A helical surface that mixes acidic, basic and nonpolar side chains poses a chemical problem: a binder must cover the greasy groups without stranding the neighbouring charges away from water. Here an antibody Fv faced such a site on the bacterial chaperone DnaJ. All structures and changes in binding came from computer prediction, and none was measured in a laboratory.

Target sequence: MANPVPRSQTFATLVASQPHNELFRFSLAQALLAEQRPADAVEHLILCAQKKADWMMPRILLSKALLGLSRPADARPWLEEALQLAIDQSHEDPERELRAILAELA

Starting Fv: VH: EVQLVQSGAEVKKPGESLKISCKGSGYTSTLDTDHWVRQAPGQRLEWMGSIRVKNGAPAYNQKFKDRFVFSLDTSVSTAYLQISSLKAEDTAVYYCARSKFLEFNYWGQGTTVTVSS VL: DIQMTQSPSSVSASVGDRVTITCSASQGIGRRLNWYQQKPGKAPKLLIYHASSLQSGVPSRFSGSGSGTDFTLTISSLQPEDFATYYCQYAGKNLYTFGGGTKLEIK

Computed backbone of the complex, before any changes:
């Protein structure tokens, strides 16, 4: 039968057991976003970004979550960090997308 | 807005040293980067290197890794270019520029350096 | 290292003309190309970034195109204030390389 437990609950259990595992925390944040709970994902995405200074994806997801929550001033620093990481790591498609988002916020 | 104001023109003899300053109105984030660009008379623009606010670590064009030292003083929003053992071929206009990403959005007015015996 | 080749080295044109300046990279650089205008005795001014994005405050008669190795700056209707030297620039990974410049003279 269908699984009644949301994926976010599964990853919340993993995070509780290993609170310093950034991959479990990132998976929790992704599940929360997929369940249309961006406000709940913000804290976890911040922790991922703080854990690894060179990790682009949590910054992208965090900035988009904050924009969807109508918090563009809070999103801008994360957008800018994500863009710098996309440039430094030669991720052309993310760079192009992030530049378009930042241009629209201006 | 960002305005970059450079120190005044210098006339020097070979073997001397100089230090050019580039003062801005303030850094907007740790992602800001200051660049130094040289233009000898009648020549193209030449990127010398950069220094990022985040870590104060300079990156030099290989051509300019000797005799040229970049530094920052974030407390006064000022970048410095120090040139030692000046040569006649160092005669040029020296620009500072500031970027947040790859594009040089803001430029200083330039500092003319003349090195002659 | 990446070399940037601009052509023509100079061009003479009349007010109202369409002017095209090209820039070629020695290897693929994606869209990491900027265009600057420099008037005599002045610092350069950013016109176009990321190949085709117009910098704020720059007139819409300026446009950029291209990706990979071949890039173009176009001035759709030349104005008297457009007399200047134009530089392309590769910008990426702590390496910035300017082209040789194109001097635009107004007839």
């Amino acid at each position: 039968m269908a699984n009644p437990v949301p994926r976010s609950q599964t990853f919340a259990t993993l995070v509780a057991s290993q609170p310093h595992n950034e991959l479990f925390r990132f998976s929790l944040a992704q599940a929360l976003l997929a369940e249309q709970r961006p406000a709940d994902a913000v804290e976890h995405l911040i922790l991922c970004a703080q854990k690894k200074a060179d990790w682009m994806m949590p910054r992208i997801l965090l900035s988009k979550a904050l924009l969807g929550l109508s918090r563009p001033a809070d999103a801008r620093p994360w957008l800018e960090e994500a863009l710098q990481l996309a440039i430094d790591q030669s991720h052309e498609d993310p760079e192009r997308e992030l530049r378009a988002i930042l241009a629209e916020l201006a | 807005e960002v305005q970059l104001v450079q120190s005044g023109a210098e006339v020097k003899k070979p073997g001397e040293s100089l230090k050019i300053s580039c003062k801005g109105s303030g850094y907007t984030s740790t992602l800001d980067t200051d660049h130094w660009v040289r233009q000898a008379p009648g020549q193209r623009l030449e990127w010398m290197g950069s220094i990022r606010v985040k870590n104060g670590a300079p990156a030099y064009n290989q051509k300019f890794k000797d005799r040229f030292v970049f530094s920052l003083d974030t407390s006064v929003s000022t970048a410095y270019l120090q040139i030692s053992s000046l040569k006649a071929e160092d005669t040029a206009v020296y620009y500072c520029a500031r970027s947040k990403f790859l594009e040089f959005n803001y430029w200083g007015q330039g500092t003319t350096v003349t090195v002659s015996s | 290292d990446i070399q940037m080749t601009q052509s023509p080295s100079s061009v003479s044109a009349s007010v109202g003309d369409r002017v095209t300046i090209t820039c070629s990279a020695s290897q693929g650089i994606g869209r990491r190309l900027n265009w600057y205008q420099q008037k005599p005795g002045k610092a350069p001014k950013l016109l176009i970034y990321h190949a085709s994005s117009l910098q704020s405050g720059v007139p819409s008669r300026f446009s950029g195109s291209g990706s990979g190795t071949d890039f173009t700056l176009t001035i759709s209707s030349l104005q008297p204030e457009d007399f200047a030297t134009y530089y392309c620039q590769y910008a990426g990974k702590n390496l910035y390389t300017f082209g040789g410049g194109t001097k635009l003279e107004i007839k």

Numbering runs sequentially along each chain. Antibody residues are marked heavy or light, and unmarked residues belong to the target. The site set nonpolar Leu83 and Ile87 among Glu80, Gln84, Asp88, Glu95, Arg96 and Arg99. Each variant was built from and compared with the incumbent, the best design up to then.

## Variant 1: heavy 31, light 32

Arginine went in place of heavy Leu31 (CDR-H1), which lay against Glu80, Glu81 and Gln84. Tryptophan went in place of light Arg32 (CDR-L1), which paired with Glu95, touched Ile87 and hydrogen-bonded to its backbone. The result was a large predicted loss. No reliable binding arrangement emerged, leaving the cause open.

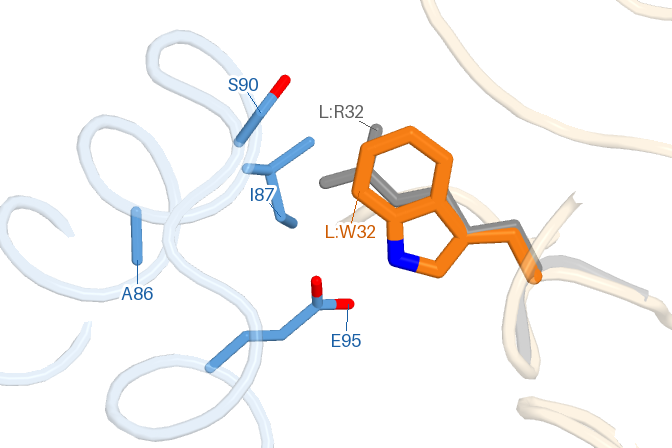
Tryptophan in place of light Arg32, overlaid on the earlier pose near Ile87 and Glu95, with the old side chain gray, the new orange and target residues blue. Throughout, dashed lines are the polar contacts of just the one model drawn; the text follows the consensus of the predictions, so the two can differ.

## Variant 2: heavy 104, light 32

This variant had methionine in place of heavy Phe104 (CDR-H3), which lacked lasting target contact, and histidine in place of light Arg32, the partner of Glu95. The predicted effect was positive, making it the incumbent. Light His32 hydrogen-bonded to Glu95, and heavy Phe101 gained a backbone hydrogen bond to Arg99. The compact histidine may have let the loops settle, though heavy Met104 could have contributed without touching the target.

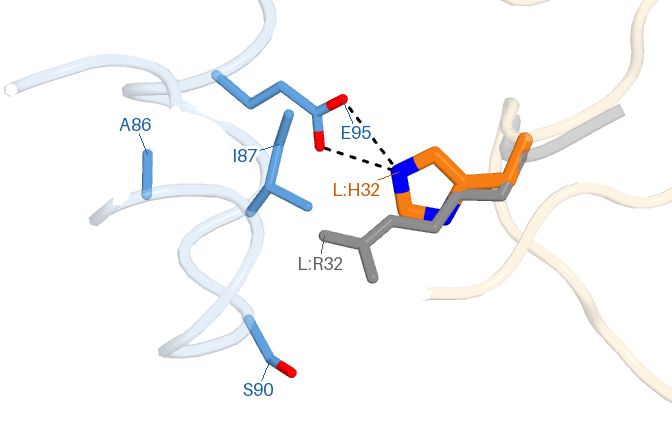
Histidine in place of light Arg32, near Ile87 and Glu95.

## Variant 3: heavy 101 and 103

In CDR-H3, asparagine went in place of heavy Phe101, which covered Glu80, Leu83 and Ile87, and glutamine in place of heavy Glu103, salt-bridged to Arg99. The pair was expected to hurt. Heavy Asn101 hydrogen-bonded to Gln84 but left Ile87, heavy Gln103 found no partner, and heavy Lys100 lost its salt bridge to Glu80. The new polar bonds apparently did not repay these losses.

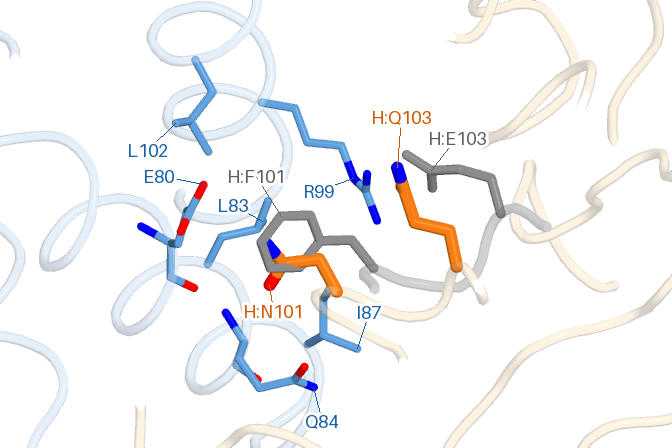
Asparagine in place of heavy Phe101 and glutamine in place of heavy Glu103, near Leu83, Ile87 and Arg99.

## Variant 4: light 31 and 49

Glycine went in place of light Arg31, which sat near the like-charged Arg96, and glutamate in place of framework light Tyr49, which grazed Arg99. The predicted effect was strongly negative. Neither newcomer engaged the target, and light His50 slipped off Glu95. Any relief from repulsion was outweighed, perhaps because the tyrosine had braced its neighbour.

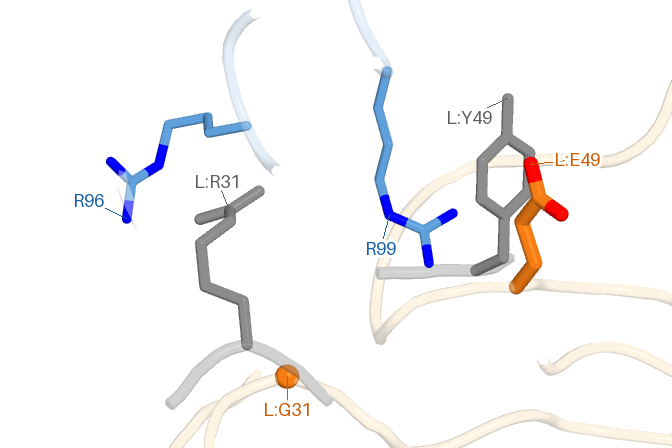
Glycine in place of light Arg31 and glutamate in place of light Tyr49, near Arg96 and Arg99.

## Variant 5: heavy 31, light 31

The changes were serine in place of heavy Leu31, then against Glu80 and Gln84, and leucine in place of light Arg31, beside Arg96. A predicted loss followed. Heavy Ser31 reached only Gln84, light Leu31 merely brushed Arg96, and heavy Phe101 lost its bond to Arg99. Serine was probably too short to cover the carbon stem of Glu80.

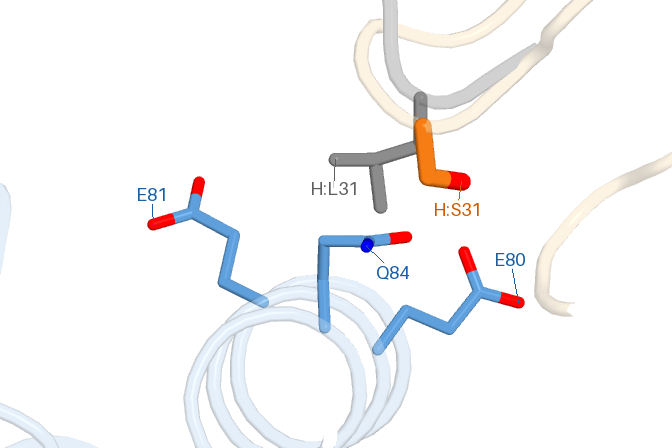
Serine in place of heavy Leu31, near Glu80 and Gln84.

## Variant 6: heavy 102, light 50

Tyrosine went in place of heavy Leu102 (CDR-H3), which rested on Ile87, and asparagine in place of light His50 (CDR-L2), which hydrogen-bonded to Glu95 and touched Arg99. Together they were expected to hurt. Heavy Tyr102 added hydrogen bonds to Gln84 and Asp88, but light Asn50 missed Glu95, and heavy Phe101 lost Ile87 and Arg99. The bulkier tyrosine may have crowded its neighbour.

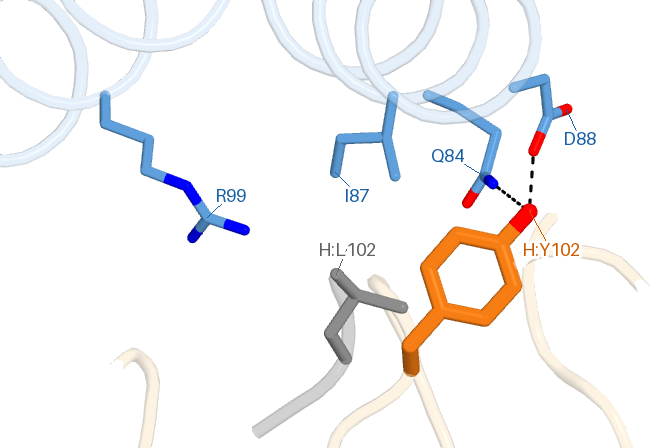
Tyrosine in place of heavy Leu102, near Gln84, Ile87 and Asp88.

## Variant 7: heavy 32, light 92

This variant had phenylalanine in place of heavy Asp32 (CDR-H1) and serine in place of light Gly92 (CDR-L3). Neither original residue held the target. With a predicted gain, it became the incumbent. The new side chains also stayed clear of the target, and light His50 lay less closely against Glu95, so the contacts did not explain the gain.

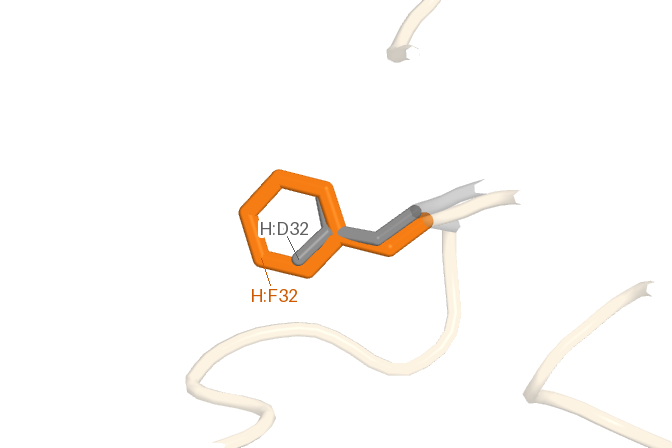
Phenylalanine in place of heavy Asp32, with no target residue close enough to draw.

## Variant 8: heavy 52 and 101

Histidine went in place of heavy Arg52 (CDR-H2), salt-bridged to Asp88, and alanine in place of heavy Phe101, which spanned Glu80, Leu83, Gln84 and Ile87. The predicted loss was large, and the complex could not be modelled reliably. Histidine is shorter than arginine and mostly neutral, while alanine offers only a methyl group, so both attachments may have weakened.

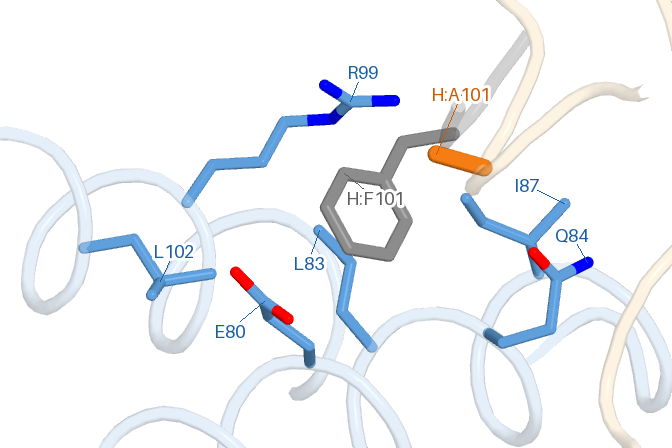
Alanine in place of heavy Phe101, near Leu83 and Ile87.

## Variant 9: heavy 102, light 50

Glutamine went in place of heavy Leu102, on Ile87, and glutamate in place of light His50, hydrogen-bonded to Glu95. These changes were expected to hurt badly. Heavy Gln102 still touched Ile87. Light Glu50 formed a salt bridge with Arg99 but sat near Glu95, which also lost its bond to light His32. Repulsion between the acids plausibly outweighed the new pairing.

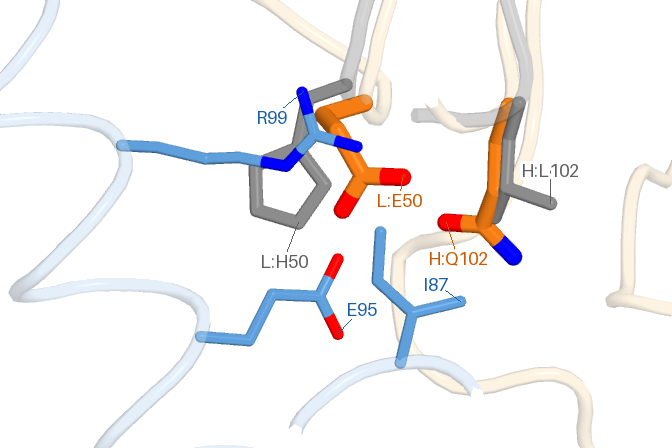
Glutamine in place of heavy Leu102 and glutamate in place of light His50, near Ile87, Glu95 and Arg99.

## Variant 10: heavy 103, light 31

The changes were aspartate in place of heavy Glu103, paired with Arg99, and proline in place of light Arg31, near Arg96. The predicted effect was neutral, and the incumbent stayed. Heavy Asp103 kept the salt bridge, while light Pro31 stood clear of the target. The clash between arginines had perhaps cost little.

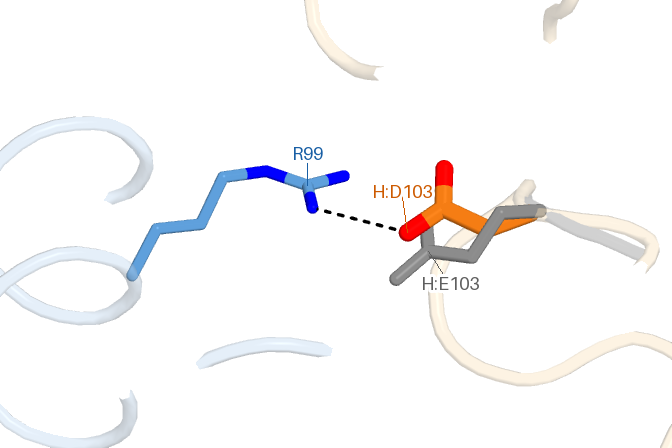
Aspartate in place of heavy Glu103, near Arg99.

## Variant 11: heavy 101, light 32

Valine went in place of heavy Phe101, over Leu83 and Ile87, and arginine returned in place of light His32, hydrogen-bonded to Glu95. A large predicted loss resulted. Light Arg32 regained its salt bridge, but the antibody shifted, heavy Val101 missed Ile87, and heavy Glu103 parted from Arg99. Valine, although nonpolar, seemed too small for this patch.

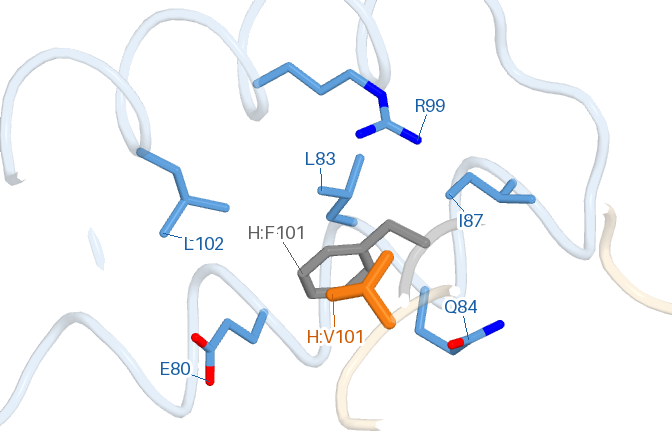
Valine in place of heavy Phe101, near Glu80, Leu83 and Ile87.

## Variant 12: heavy 52 and 101

This variant had asparagine in place of heavy Arg52, the partner of Asp88, and tryptophan in place of heavy Phe101, on the nonpolar patch. The predicted effect was sharply negative. Heavy Trp101 kept most of the ring's contacts and reached the target's Leu102, but Asp88 lost both its salt bridge and its backbone bond to light Lys93. That suggested the arginine mattered, without clearing tryptophan.

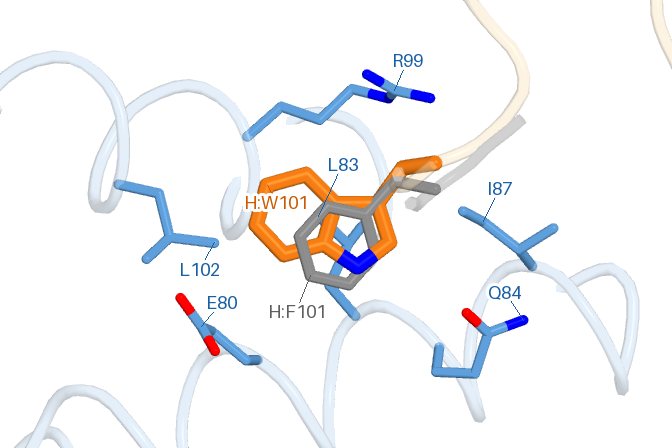
Tryptophan in place of heavy Phe101, near the target's Leu83, Ile87 and Leu102.

## Variant 13: heavy 101, light 49

Glutamine went in place of heavy Phe101, which covered Leu83 and Ile87, and serine in place of light Tyr49, at the fringe of Arg99. This was expected to hurt greatly. The modelling gave no trustworthy complex, so the loss of either aromatic ring could have been responsible.

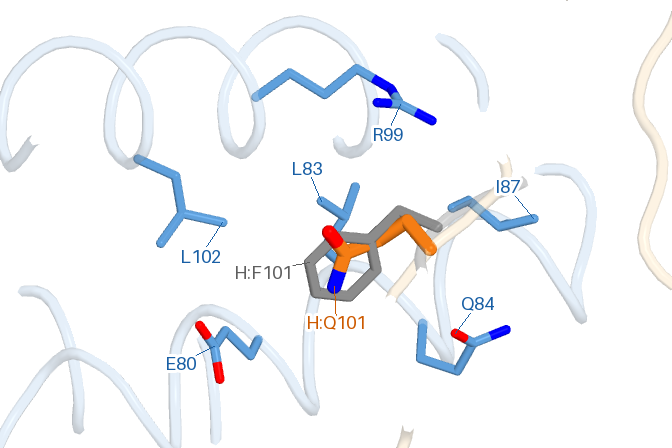
Glutamine in place of heavy Phe101, near Leu83 and Ile87.

## Variant 14: heavy 31 and 102

The changes were asparagine in place of heavy Leu31, against Glu80 and Gln84, and methionine in place of heavy Leu102, against Ile87. They brought a large predicted loss, with the antibody's placement uncertain. Polar asparagine and flexible methionine may each have fitted less snugly than leucine.

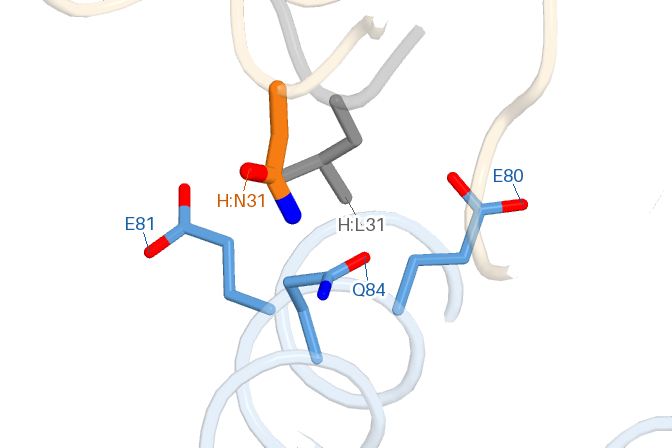
Asparagine in place of heavy Leu31, near Glu80 and Gln84.

## Variant 15: heavy 101, light 33

Asparagine again went in place of heavy Phe101, on the nonpolar patch, now with valine in place of light Leu33 (CDR-L1), which had no regular target contact. The predicted effect was negative. Heavy Asn101 kept Leu83 and the backbone bond to Arg99 but gave up Glu80, Gln84 and Ile87. As in variant 3, the small amide seemed a poor substitute for a ring.

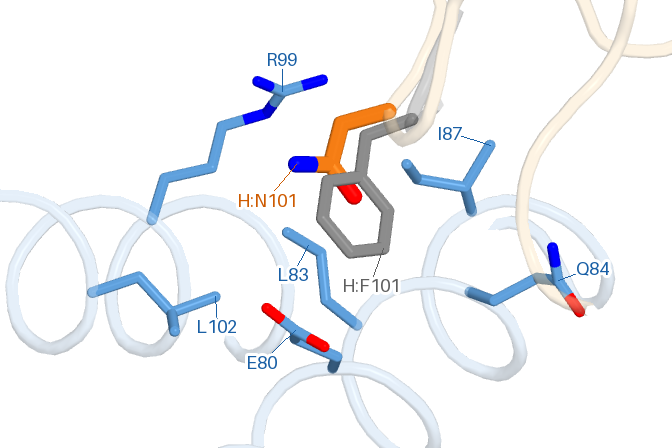
Asparagine in place of heavy Phe101, near Leu83, Ile87 and Arg99.

## Variant 16: heavy 58 and 103

Leucine went in place of heavy Pro58 (CDR-H2), which did not engage the target, and glutamine in place of heavy Glu103, salt-bridged to Arg99. The pair was expected to help and became the incumbent. Heavy Gln103 hydrogen-bonded to Arg99, heavy Leu58 remained out of contact, and heavy Phe101 eased off Gln84. Since glutamine had also appeared in variant 3, without that bond, its value may have depended on the neighbouring phenylalanine, or the gain may have come from heavy Leu58.

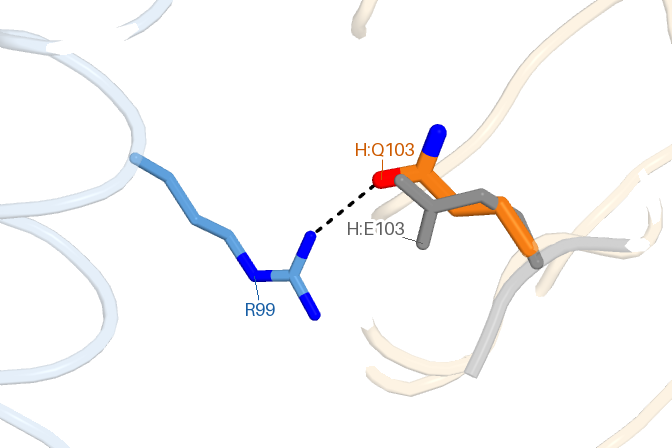
Glutamine in place of heavy Glu103, near Arg99.

## Variant 17: heavy 101 and 102

Tyrosine went in place of heavy Phe101, over Glu80, Leu83 and Ile87, and alanine in place of heavy Leu102, also on Ile87. The predicted loss was large. Heavy Tyr101 kept those contacts and hydrogen-bonded to Glu80, but heavy Ala102 scarcely reached Ile87, and light Lys93 left Asp88. Uncovering Ile87 was a plausible cause.

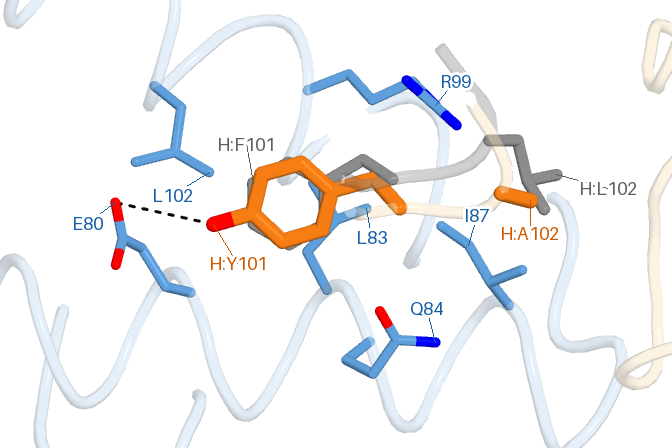
Tyrosine in place of heavy Phe101 and alanine in place of heavy Leu102, near Glu80 and Ile87.

## The final design

Variant 16 was the overall best, with a large predicted gain over the start and a confidently modelled interface. It carried heavy Phe32, Leu58, Gln103 and Met104, and light His32 and Ser92.

Final Fv: VH: EVQLVQSGAEVKKPGESLKISCKGSGYTSTLFTDHWVRQAPGQRLEWMGSIRVKNGALAYNQKFKDRFVFSLDTSVSTAYLQISSLKAEDTAVYYCARSKFLQMNYWGQGTTVTVSS VL: DIQMTQSPSSVSASVGDRVTITCSASQGIGRHLNWYQQKPGKAPKLLIYHASSLQSGVPSRFSGSGSGTDFTLTISSLQPEDFATYYCQYASKNLYTFGGGTKLEIK

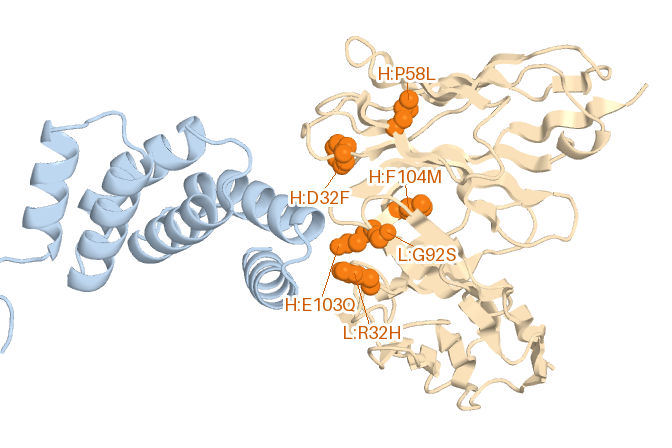
The final complex, with the target pale blue, the binder pale orange and changed side chains as orange spheres.

Changes always came in pairs, so lessons about single positions remained inferences. The predictions favored a nonpolar centre: phenylalanine at heavy 101 over Leu83 and Ile87, leucine at heavy 102 on Ile87, and leucine at heavy 31 against Glu80 and Gln84. Every variant that replaced one of these brought a predicted loss.

Around that centre, the favored design paired heavy Arg52 with Asp88 and the never-varied heavy Lys100 with Glu80, while light Lys93 bonded to the backbone of Asp88. Glu95 and Arg99 did not appear to need opposite charges, as hydrogen bonds from light His32 and heavy Gln103 served, with light His50 resting against Arg99.

The predictions argued against small or polar side chains in the centre, an acid beside Glu95, replacing heavy Arg52 or light Tyr49, and buying extra hydrogen bonds at the cost of covering Ile87.